Researcher: The target is a bacterial NADH dehydrogenase: MKKLYVCLGSACHLKGAEKIAKIFEEMIETHGLKDKIILKGSFCLGPCLEAVVIKFEDRIIKNVTPENAKEVFEKEILPLLED

The starting antibody Fv, numbered sequentially along each chain, is: VH: EVQLVESGGGLVQPGGSLRLSCAASGFTFSEYSMNWVRQAPGKGLEWVGEIRLKILVRTTHYAESVKGRFTISRDDSKNSLYLQMNSLKTEDTAVYYCAREALVLSDGFLIEDGIDPWGQGTTVTVSS VL: DIVMTQTPLSLSVTPGQPASISCKSSQSLVDSDGRTFLNWVLQKPGQSPQRLIYEASNRTSGVPDRFSGSGSGTDFTLKISRVEAEDVGVYYCMQSKSYWTFGQGTKLEIK

Backbone model:
């Protein structure tokens, strides 16, 4: 089980973190990944200038938006599960 | 101070239903994922399930032993967590705790990890 | 499912003496970013559980420094350098890597 963190800070909230989380839950469902990925929350301790920030494994992915979230999941998250 | 107070426990027959409540205070309830954990008499702790905070879509997850019979819900406007228990079995006899998912510092981030604090518990007895 | 196994299940200790509790997981609790998803929880008699240790070795605020956690991978230890009367209760290890699983518990008693 791998953890996918979505930033919950105020900057990330304003930039659509809830919409991104909804898209990720839908992708997890449609790809049958409920046994492989857990969606979790995080807070940046410093200024989050590149919102929305997600973290998966040892990777930090910045500037995620509701408009690119599906592409981010397909290109950045799914390939790491095949290992 | 942070407080979690469970209620709604009691004696119920097998096959019956019961609804537990957890009243939260001393923190911003809507910003935390919440859990139910139970302890059968003379036994250890067993995780029952979780409900995520609003920004993580309030999704729920359950232990296999209760899946399909128990439903977790929350009302953020009332700072309340609920456990609806249906089709109760004698094996469900336990003290039920509500507990908050904790935030811990990791690599410059606060992340959701662990369970703390815990409520005082409410007792459910399933017996004929 | 990650199985957590504690030893011993019961421990009787003279006040002022050290105590040690072992916890073994069926899978590594270390994530790819180096975090260790192991917690220690204490349930004192007649009380609700409380967290002692997170990330294998970090004490929760207010936990005395006579408590220390160590270990990595699948093998973990909780140590109490000098047991006091207030330390009696049941100690659980808990993994948080894949939802939550508890060990069987270790009952600590004063001799």
């Amino acid at each position: 089980m791998k953890k996918l963190y979505v930033c919950l800070g105020s900057a990330c909230h304003l930039k659509g973190a809830e919409k991104i989380a909804k898209i990720f839950e839908e992708m997890i469902e449609t790809h049958g990944l409920k046994d492989k990925i857990i969606l979790k929350g995080s807070f940046c301790l410093g200024p989050c200038l590149e919102a929305v920030v997600i973290k998966f494994e040892d990777r930090i992915i910045k500037n995620v938006t509701p408009e690119n979230a599906k592409e981010v999941f397909e290109k950045e998250i799914l390939p790491l599960l095949e290992d | 101070e942070v407080q979690l107070v469970e209620s709604g426990g009691g004696l119920v027959q097998p096959g019956g239903s019961l609804r537990l409540s957890c009243a939260a205070s001393g923190f911003t309830f809507s910003e935390y994922s919440m859990n139910w954990v139970r302890q059968a008499p003379g036994k250890g702790l067993e995780w029952v399930g979780e409900i995520r905070l609003k920004i993580l879509v309030r999704t729920t997850h359950y232990a296999e032993s209760v899946k399909g019979r128990f439903t977790i819900s929350r009302d953020d406007s009332k700072n309340s967590l609920y456990l609806q228990m249906n089709s109760l079995k004698t094996e469900d006899t336990a003290v039920y705790y509500c507990a908050r998912e904790a935030l811990v510092l990791s690599d410059g981030f606060l992340i959701e990890d662990g369970i703390d604090p815990w409520g005082q518990g409410t007792t459910v007895t399933v017996s004929s | 499912d990650i199985v957590m196994t504690q030893t011993p299940l019961s421990l009787s200790v003279t006040p002022g003496q050290p105590a040690s509790i072992s916890c073994k997981s069926s899978q590594s609790l270390v994530d790819s970013d180096g975090r260790t998803f192991l917690n220690w929880v204490l349930q004192k008699p007649g009380q609700s559980p409380q967290r002692l240790i997170y990330e294998a070795s970090n004490r929760t605020s207010g936990v005395p420094d006579r408590f220390s956690g160590s270990g990595s991978g699948t093998d973990f230890t909780l140590k109490i350098s000098r047991v006091e009367a207030e330390d009696v209760g049941v100690y659980y290890c808990m993994q948080s890597k894949s939802y939550w699983t508890f060990g069987q518990g270790t009952k600590l008693e004063i001799k």

Modeller: All structures and outcomes here come from comparing computed predictions, not from measurement.

Researcher: Would swapping the starting design for the VH Ile111 to Leu mutant improve our hit?

Modeller: Yes, a predicted improvement, making it the running best. In CDR-H3, leucine keeps isoleucine's contact with target Tyr5 and also reaches Ser42 and Lys55, so its shape probably fits these strands better.

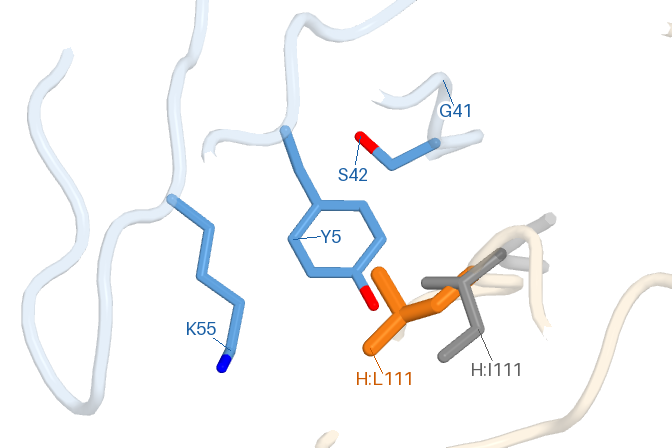
VH Ile111 to Leu, old side chain gray and new orange, with target Tyr5, Ser42 and Lys55 in blue. Only one of the repeated predictions is pictured each time, with dashes for its possible hydrogen bonds; the description keeps to bonds found in a majority of the models.

Researcher: Would VH Lys54 to Asn be a gain or a loss for binding?

Modeller: A predicted loss. The CDR-H2 lysine only grazes target Glu18, but asparagine makes no lasting contact and may forfeit a charge attraction.

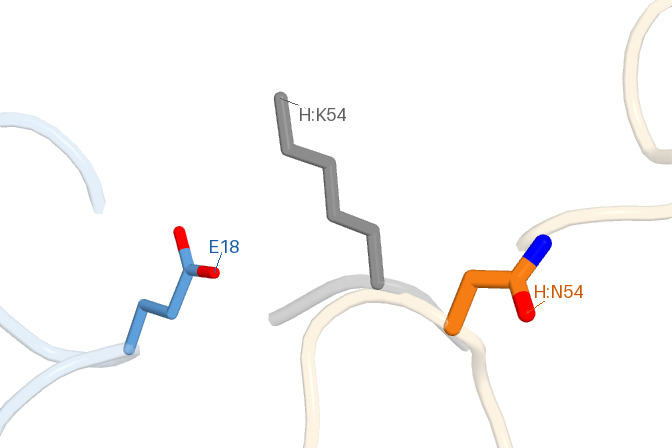
VH Lys54 to Asn, with target Glu18.

Researcher: Is the VL Trp100 to Tyr mutant going to bind worse?

Modeller: No, far better in the predictions, and it is carried forward. Tryptophan has no stable target partner, whereas this CDR-L3 tyrosine hydrogen-bonds to target Lys40, which plausibly contributes.

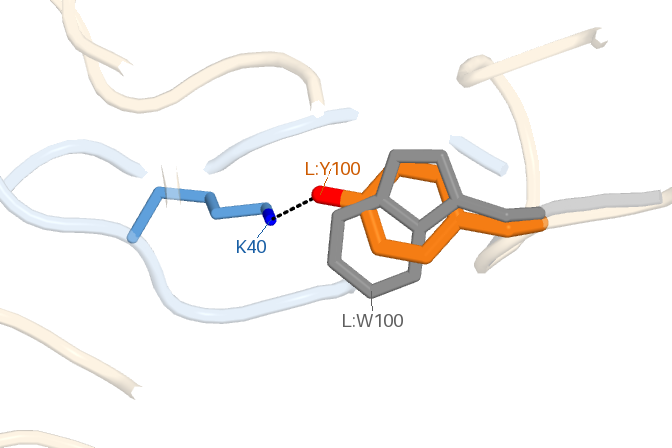
VL Trp100 to Tyr, with target Lys40.

Researcher: Could VH Ile55 to Ala cost the binder some grip?

Modeller: No, the modelled grip stays about the same. Alanine still touches target Leu8 but gives up His13, Ala17 and Glu18, suggesting those CDR-H2 contacts add little. Ties leave the running best unchanged.

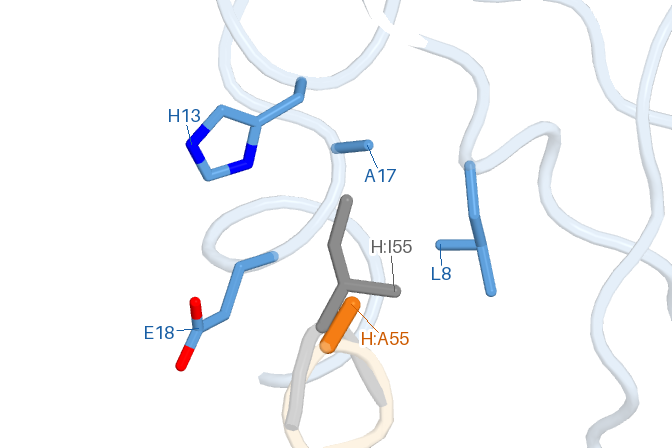
VH Ile55 to Ala, with target Leu8, His13, Ala17 and Glu18.

Researcher: Will the target be bound less tightly after VH Leu56 to Arg plus VH Leu105 to Asp?

Modeller: Yes, far less tightly, by prediction. VH Leu56 normally nestles against target Leu8, Leu39 and Lys40, and VH Leu105 against target Leu45. Charges may disrupt that packing, but the mutant cannot be placed reliably, and neither mutation is isolated.

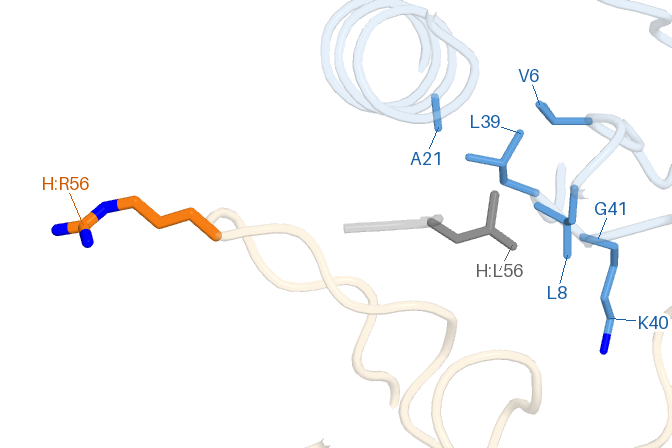
VH Leu56 to Arg, laid onto the earlier design's pose, with target Leu8, Leu39 and Lys40.

Researcher: Would swapping the running best for the VH Glu101 to Gln mutant improve our hit?

Modeller: No, it's predicted to be a lateral change. The CDR-H3 salt bridge to target Lys40 fades to a glancing touch, while VH Lys54 gains one with target Glu18, perhaps compensating.

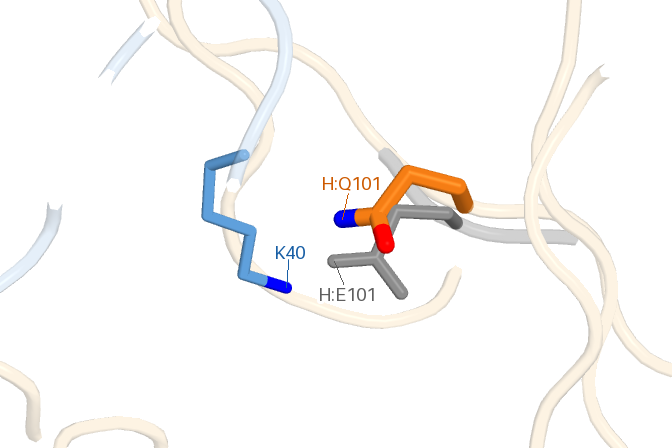
VH Glu101 to Gln, with target Lys40.

Researcher: Would VH Glu112 to Asp with VL Ser98 to Thr be a gain or a loss?

Modeller: A computed loss. Aspartate keeps the hydrogen bonds to target Gly41, and threonine still meets target Met1. VL Tyr100 loses its bond to target Lys40, but neither mutation can be blamed individually.

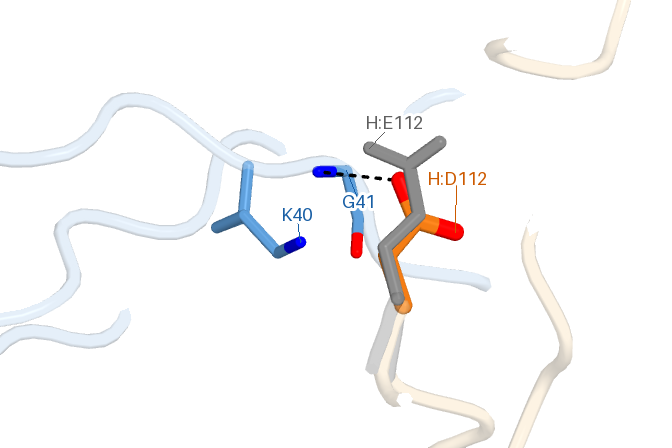
VH Glu112 to Asp, with target Lys40 and Gly41.

Researcher: Is the VH Arg52 to Ser mutant going to bind worse?

Modeller: No, it's expected to bind better and becomes the running best. Arginine's hydrogen bond to the target Leu39 backbone goes, as does VL Tyr100's to target Lys40. However, VH Glu50 now forms a salt bridge with that lysine, possibly helped by removing a nearby positive charge.

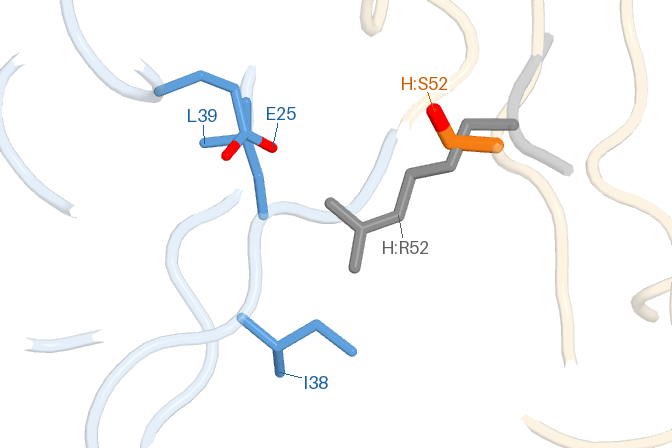
VH Arg52 to Ser, with target Glu25, Ile38 and Leu39.

Researcher: Could VH Ile55 to Gly with VH Leu105 to Glu cost some grip?

Modeller: No, the predicted grip tightens, and both are carried forward. Glycine sheds most of isoleucine's packing, glutamate still lies against target Leu45, and VH Leu56 gains target Gly41. CDR-H2 may settle better, though the credit cannot be divided.

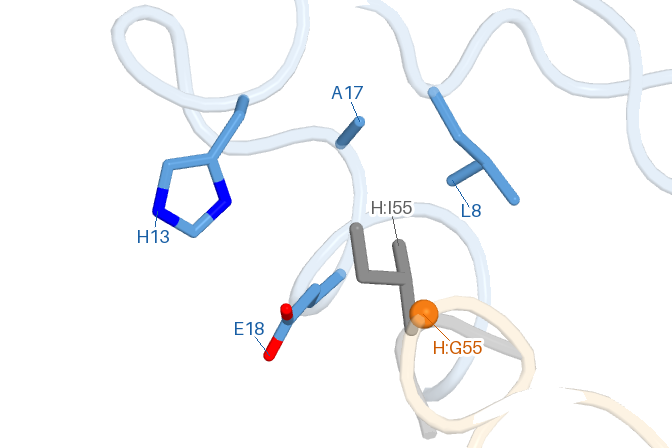
VH Ile55 to Gly, with target Leu8, His13, Ala17 and Glu18.

Researcher: Will the target be bound less tightly after VL Lys97 to Asp?

Modeller: No, about equally tightly, as modelled. Where lysine hardly engages, this CDR-L3 aspartate bonds to target Met1 and forms a salt bridge with target Lys3. VH Asp113 and VH Glu50 lose their bridges to target Lys3 and Lys40, apparently cancelling the benefit.

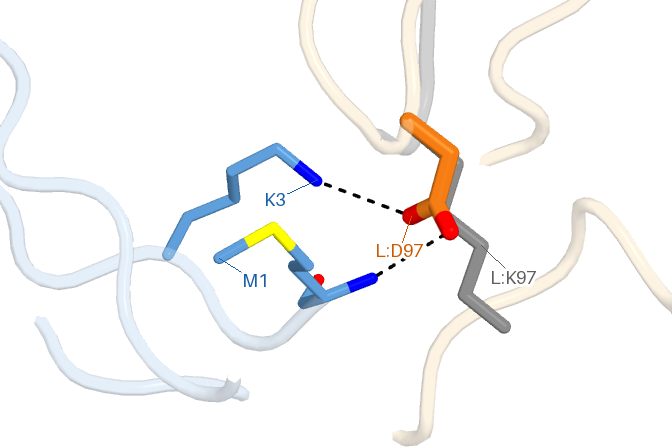
VL Lys97 to Asp, with target Met1 and Lys3.

Researcher: Would adopting VH Glu101 to Ala improve our hit?

Modeller: No, a large predicted setback. Alanine loses the salt bridge to target Lys40. Since glutamine is tolerated in an earlier background, length and polarity may matter more than charge.

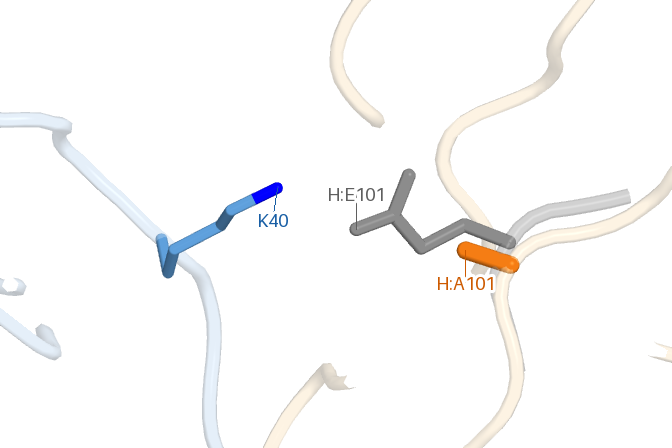
VH Glu101 to Ala, with target Lys40.

Researcher: Would VH Gly108 to Arg be a gain or a loss?

Modeller: Neither one, by prediction. The CDR-H3 backbone bond to target Leu45 persists. Arginine adds a salt bridge to target Glu50 but approaches target Lys62, so attraction and repulsion may balance.

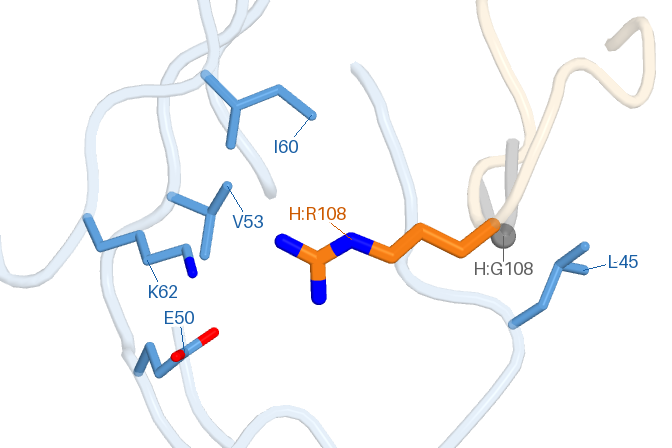
VH Gly108 to Arg, with target Leu45, Glu50 and Lys62.

Researcher: Is the mutant combining VL Phe37 to Ile and VL Tyr99 to Phe going to bind worse?

Modeller: Yes, far worse in the model. Isoleucine largely loses the ring's packing against target Lys3, while the new phenylalanine retains target Ile38. VH Glu101 also loses its salt bridge. Either mutation could be responsible.

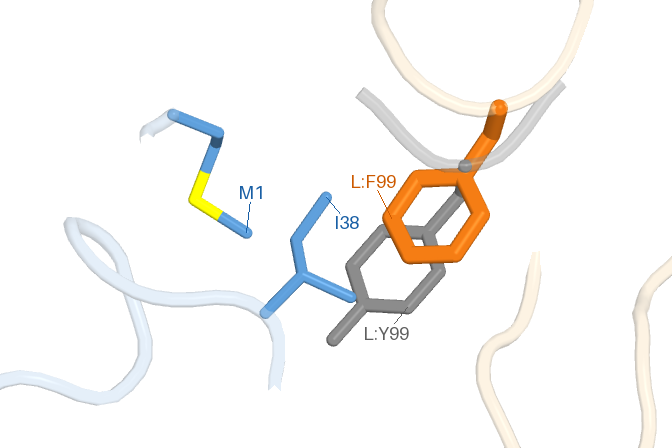
VL Tyr99 to Phe, with target Met1 and Ile38.

Researcher: Could VH Glu112 to Val cost some grip?

Modeller: Yes, the computed grip loosens sharply. Valine touches target Tyr5 and Lys40 but loses the hydrogen bonds to target Gly41, which probably anchor CDR-H3 along that strand.

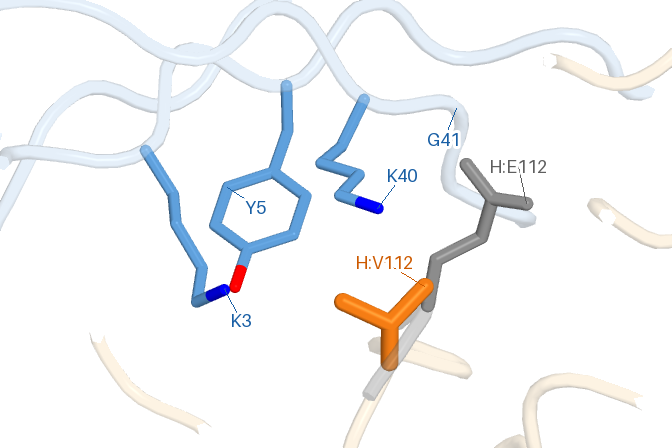
VH Glu112 to Val, with target Tyr5, Lys40 and Gly41.

Researcher: Will the target be bound less tightly after VH Glu31 to Met?

Modeller: No, predicted binding is about equal. This CDR-H1 methionine rests against target Phe43, which glutamate only brushes, but the extra hydrophobic contact brings no evident benefit.

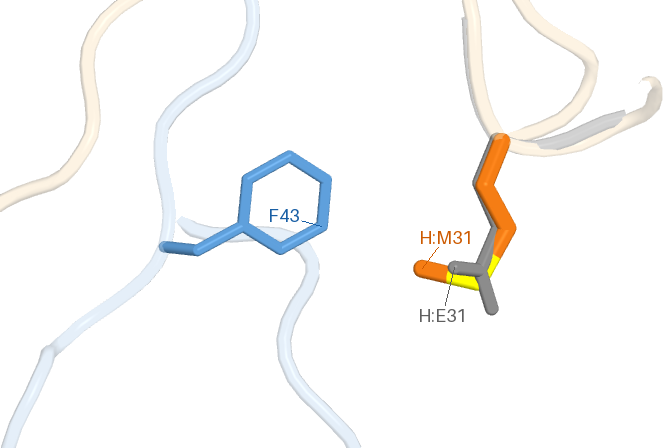
VH Glu31 to Met, with target Phe43.

Researcher: Would swapping the running best for the VL Ser32 to Asn mutant improve our hit?

Modeller: No, it's modelled as a lateral change. Asparagine preserves serine's CDR-L1 hydrogen bonds to target Glu57, and its added packing there seems to matter little.

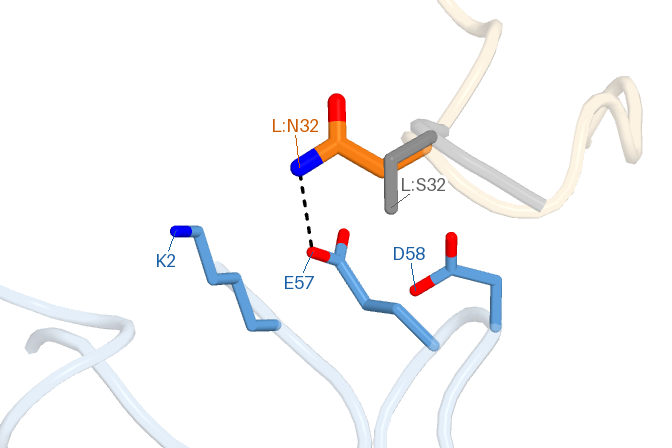
VL Ser32 to Asn, with target Lys2, Glu57 and Asp58.

Researcher: Would VL Ser32 to His be a gain or a loss?

Modeller: Neither one, in the predictions. Histidine keeps a side-chain hydrogen bond to target Glu57 and trades the backbone bond for packing, suggesting various donors suffice.

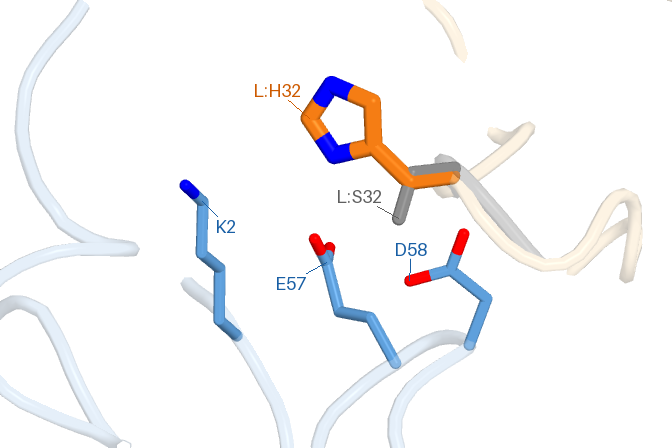
VL Ser32 to His, with target Lys2, Glu57 and Asp58.

Researcher: Is the VH Leu56 to Gln mutant going to bind worse?

Modeller: Yes, it's expected to bind far worse. Glutamine abandons leucine's packing against target Leu8, Leu39, Lys40 and Gly41 and merely skims target Glu18. This site seems to need a hydrophobic side chain, consistent with the arginine-containing double mutant.

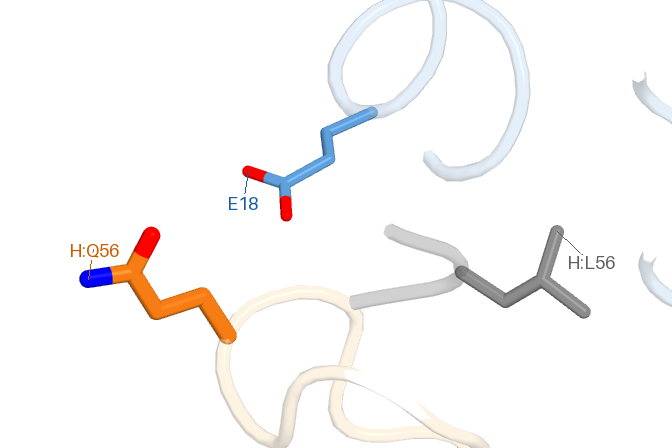
VH Leu56 to Gln, the old binder laid onto the new pose, with target Glu18.

Researcher: Which design ranks best overall?

Modeller: The one combining VH Arg52 to Ser, Ile55 to Gly, Leu105 to Glu and Ile111 to Leu with VL Trp100 to Tyr. It has a confidently modelled interface and is predicted to bind far better than the start: VH: EVQLVESGGGLVQPGGSLRLSCAASGFTFSEYSMNWVRQAPGKGLEWVGEISLKGLVRTTHYAESVKGRFTISRDDSKNSLYLQMNSLKTEDTAVYYCAREALVESDGFLLEDGIDPWGQGTTVTVSS VL: DIVMTQTPLSLSVTPGQPASISCKSSQSLVDSDGRTFLNWVLQKPGQSPQRLIYEASNRTSGVPDRFSGSGSGTDFTLKISRVEAEDVGVYYCMQSKSYYTFGQGTKLEIK

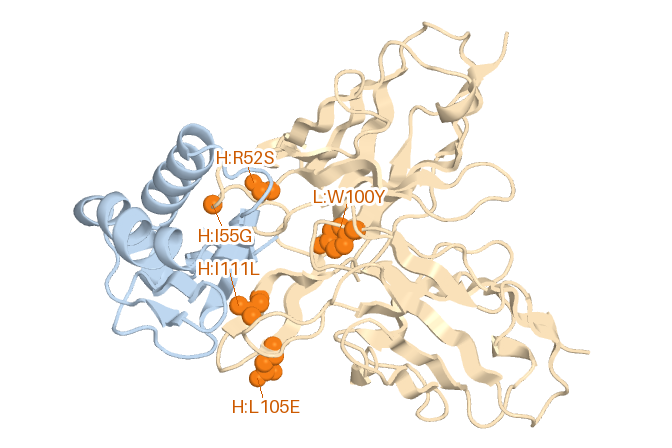
The whole final complex, target pale blue and binder pale orange, with side chains that differ from the start as orange spheres.

Researcher: What does this target want from a binder?

Modeller: The predictions favor a CDR-H3 whose backbone pairs with target Gly41, Phe43 and Leu45, with leucine at VH 111 and glutamate at VH 112. They favor hydrophobic VH Leu56 against target Leu8 and Leu39, and long polar partners for target Lys40, here VH Glu50 and Glu101, with serine rather than arginine at VH 52. Lysine is preferred at VH 54, near target Glu18, and tyrosine at VL 100, although its hydrogen bond does not persist.

VH 31, 55 and 108 and VL 32 and 97 look tolerant. The predictions argue against polar residues at VH 56, alanine at VH 101, valine at VH 112, and pairing isoleucine at VL 37 with phenylalanine at VL 99.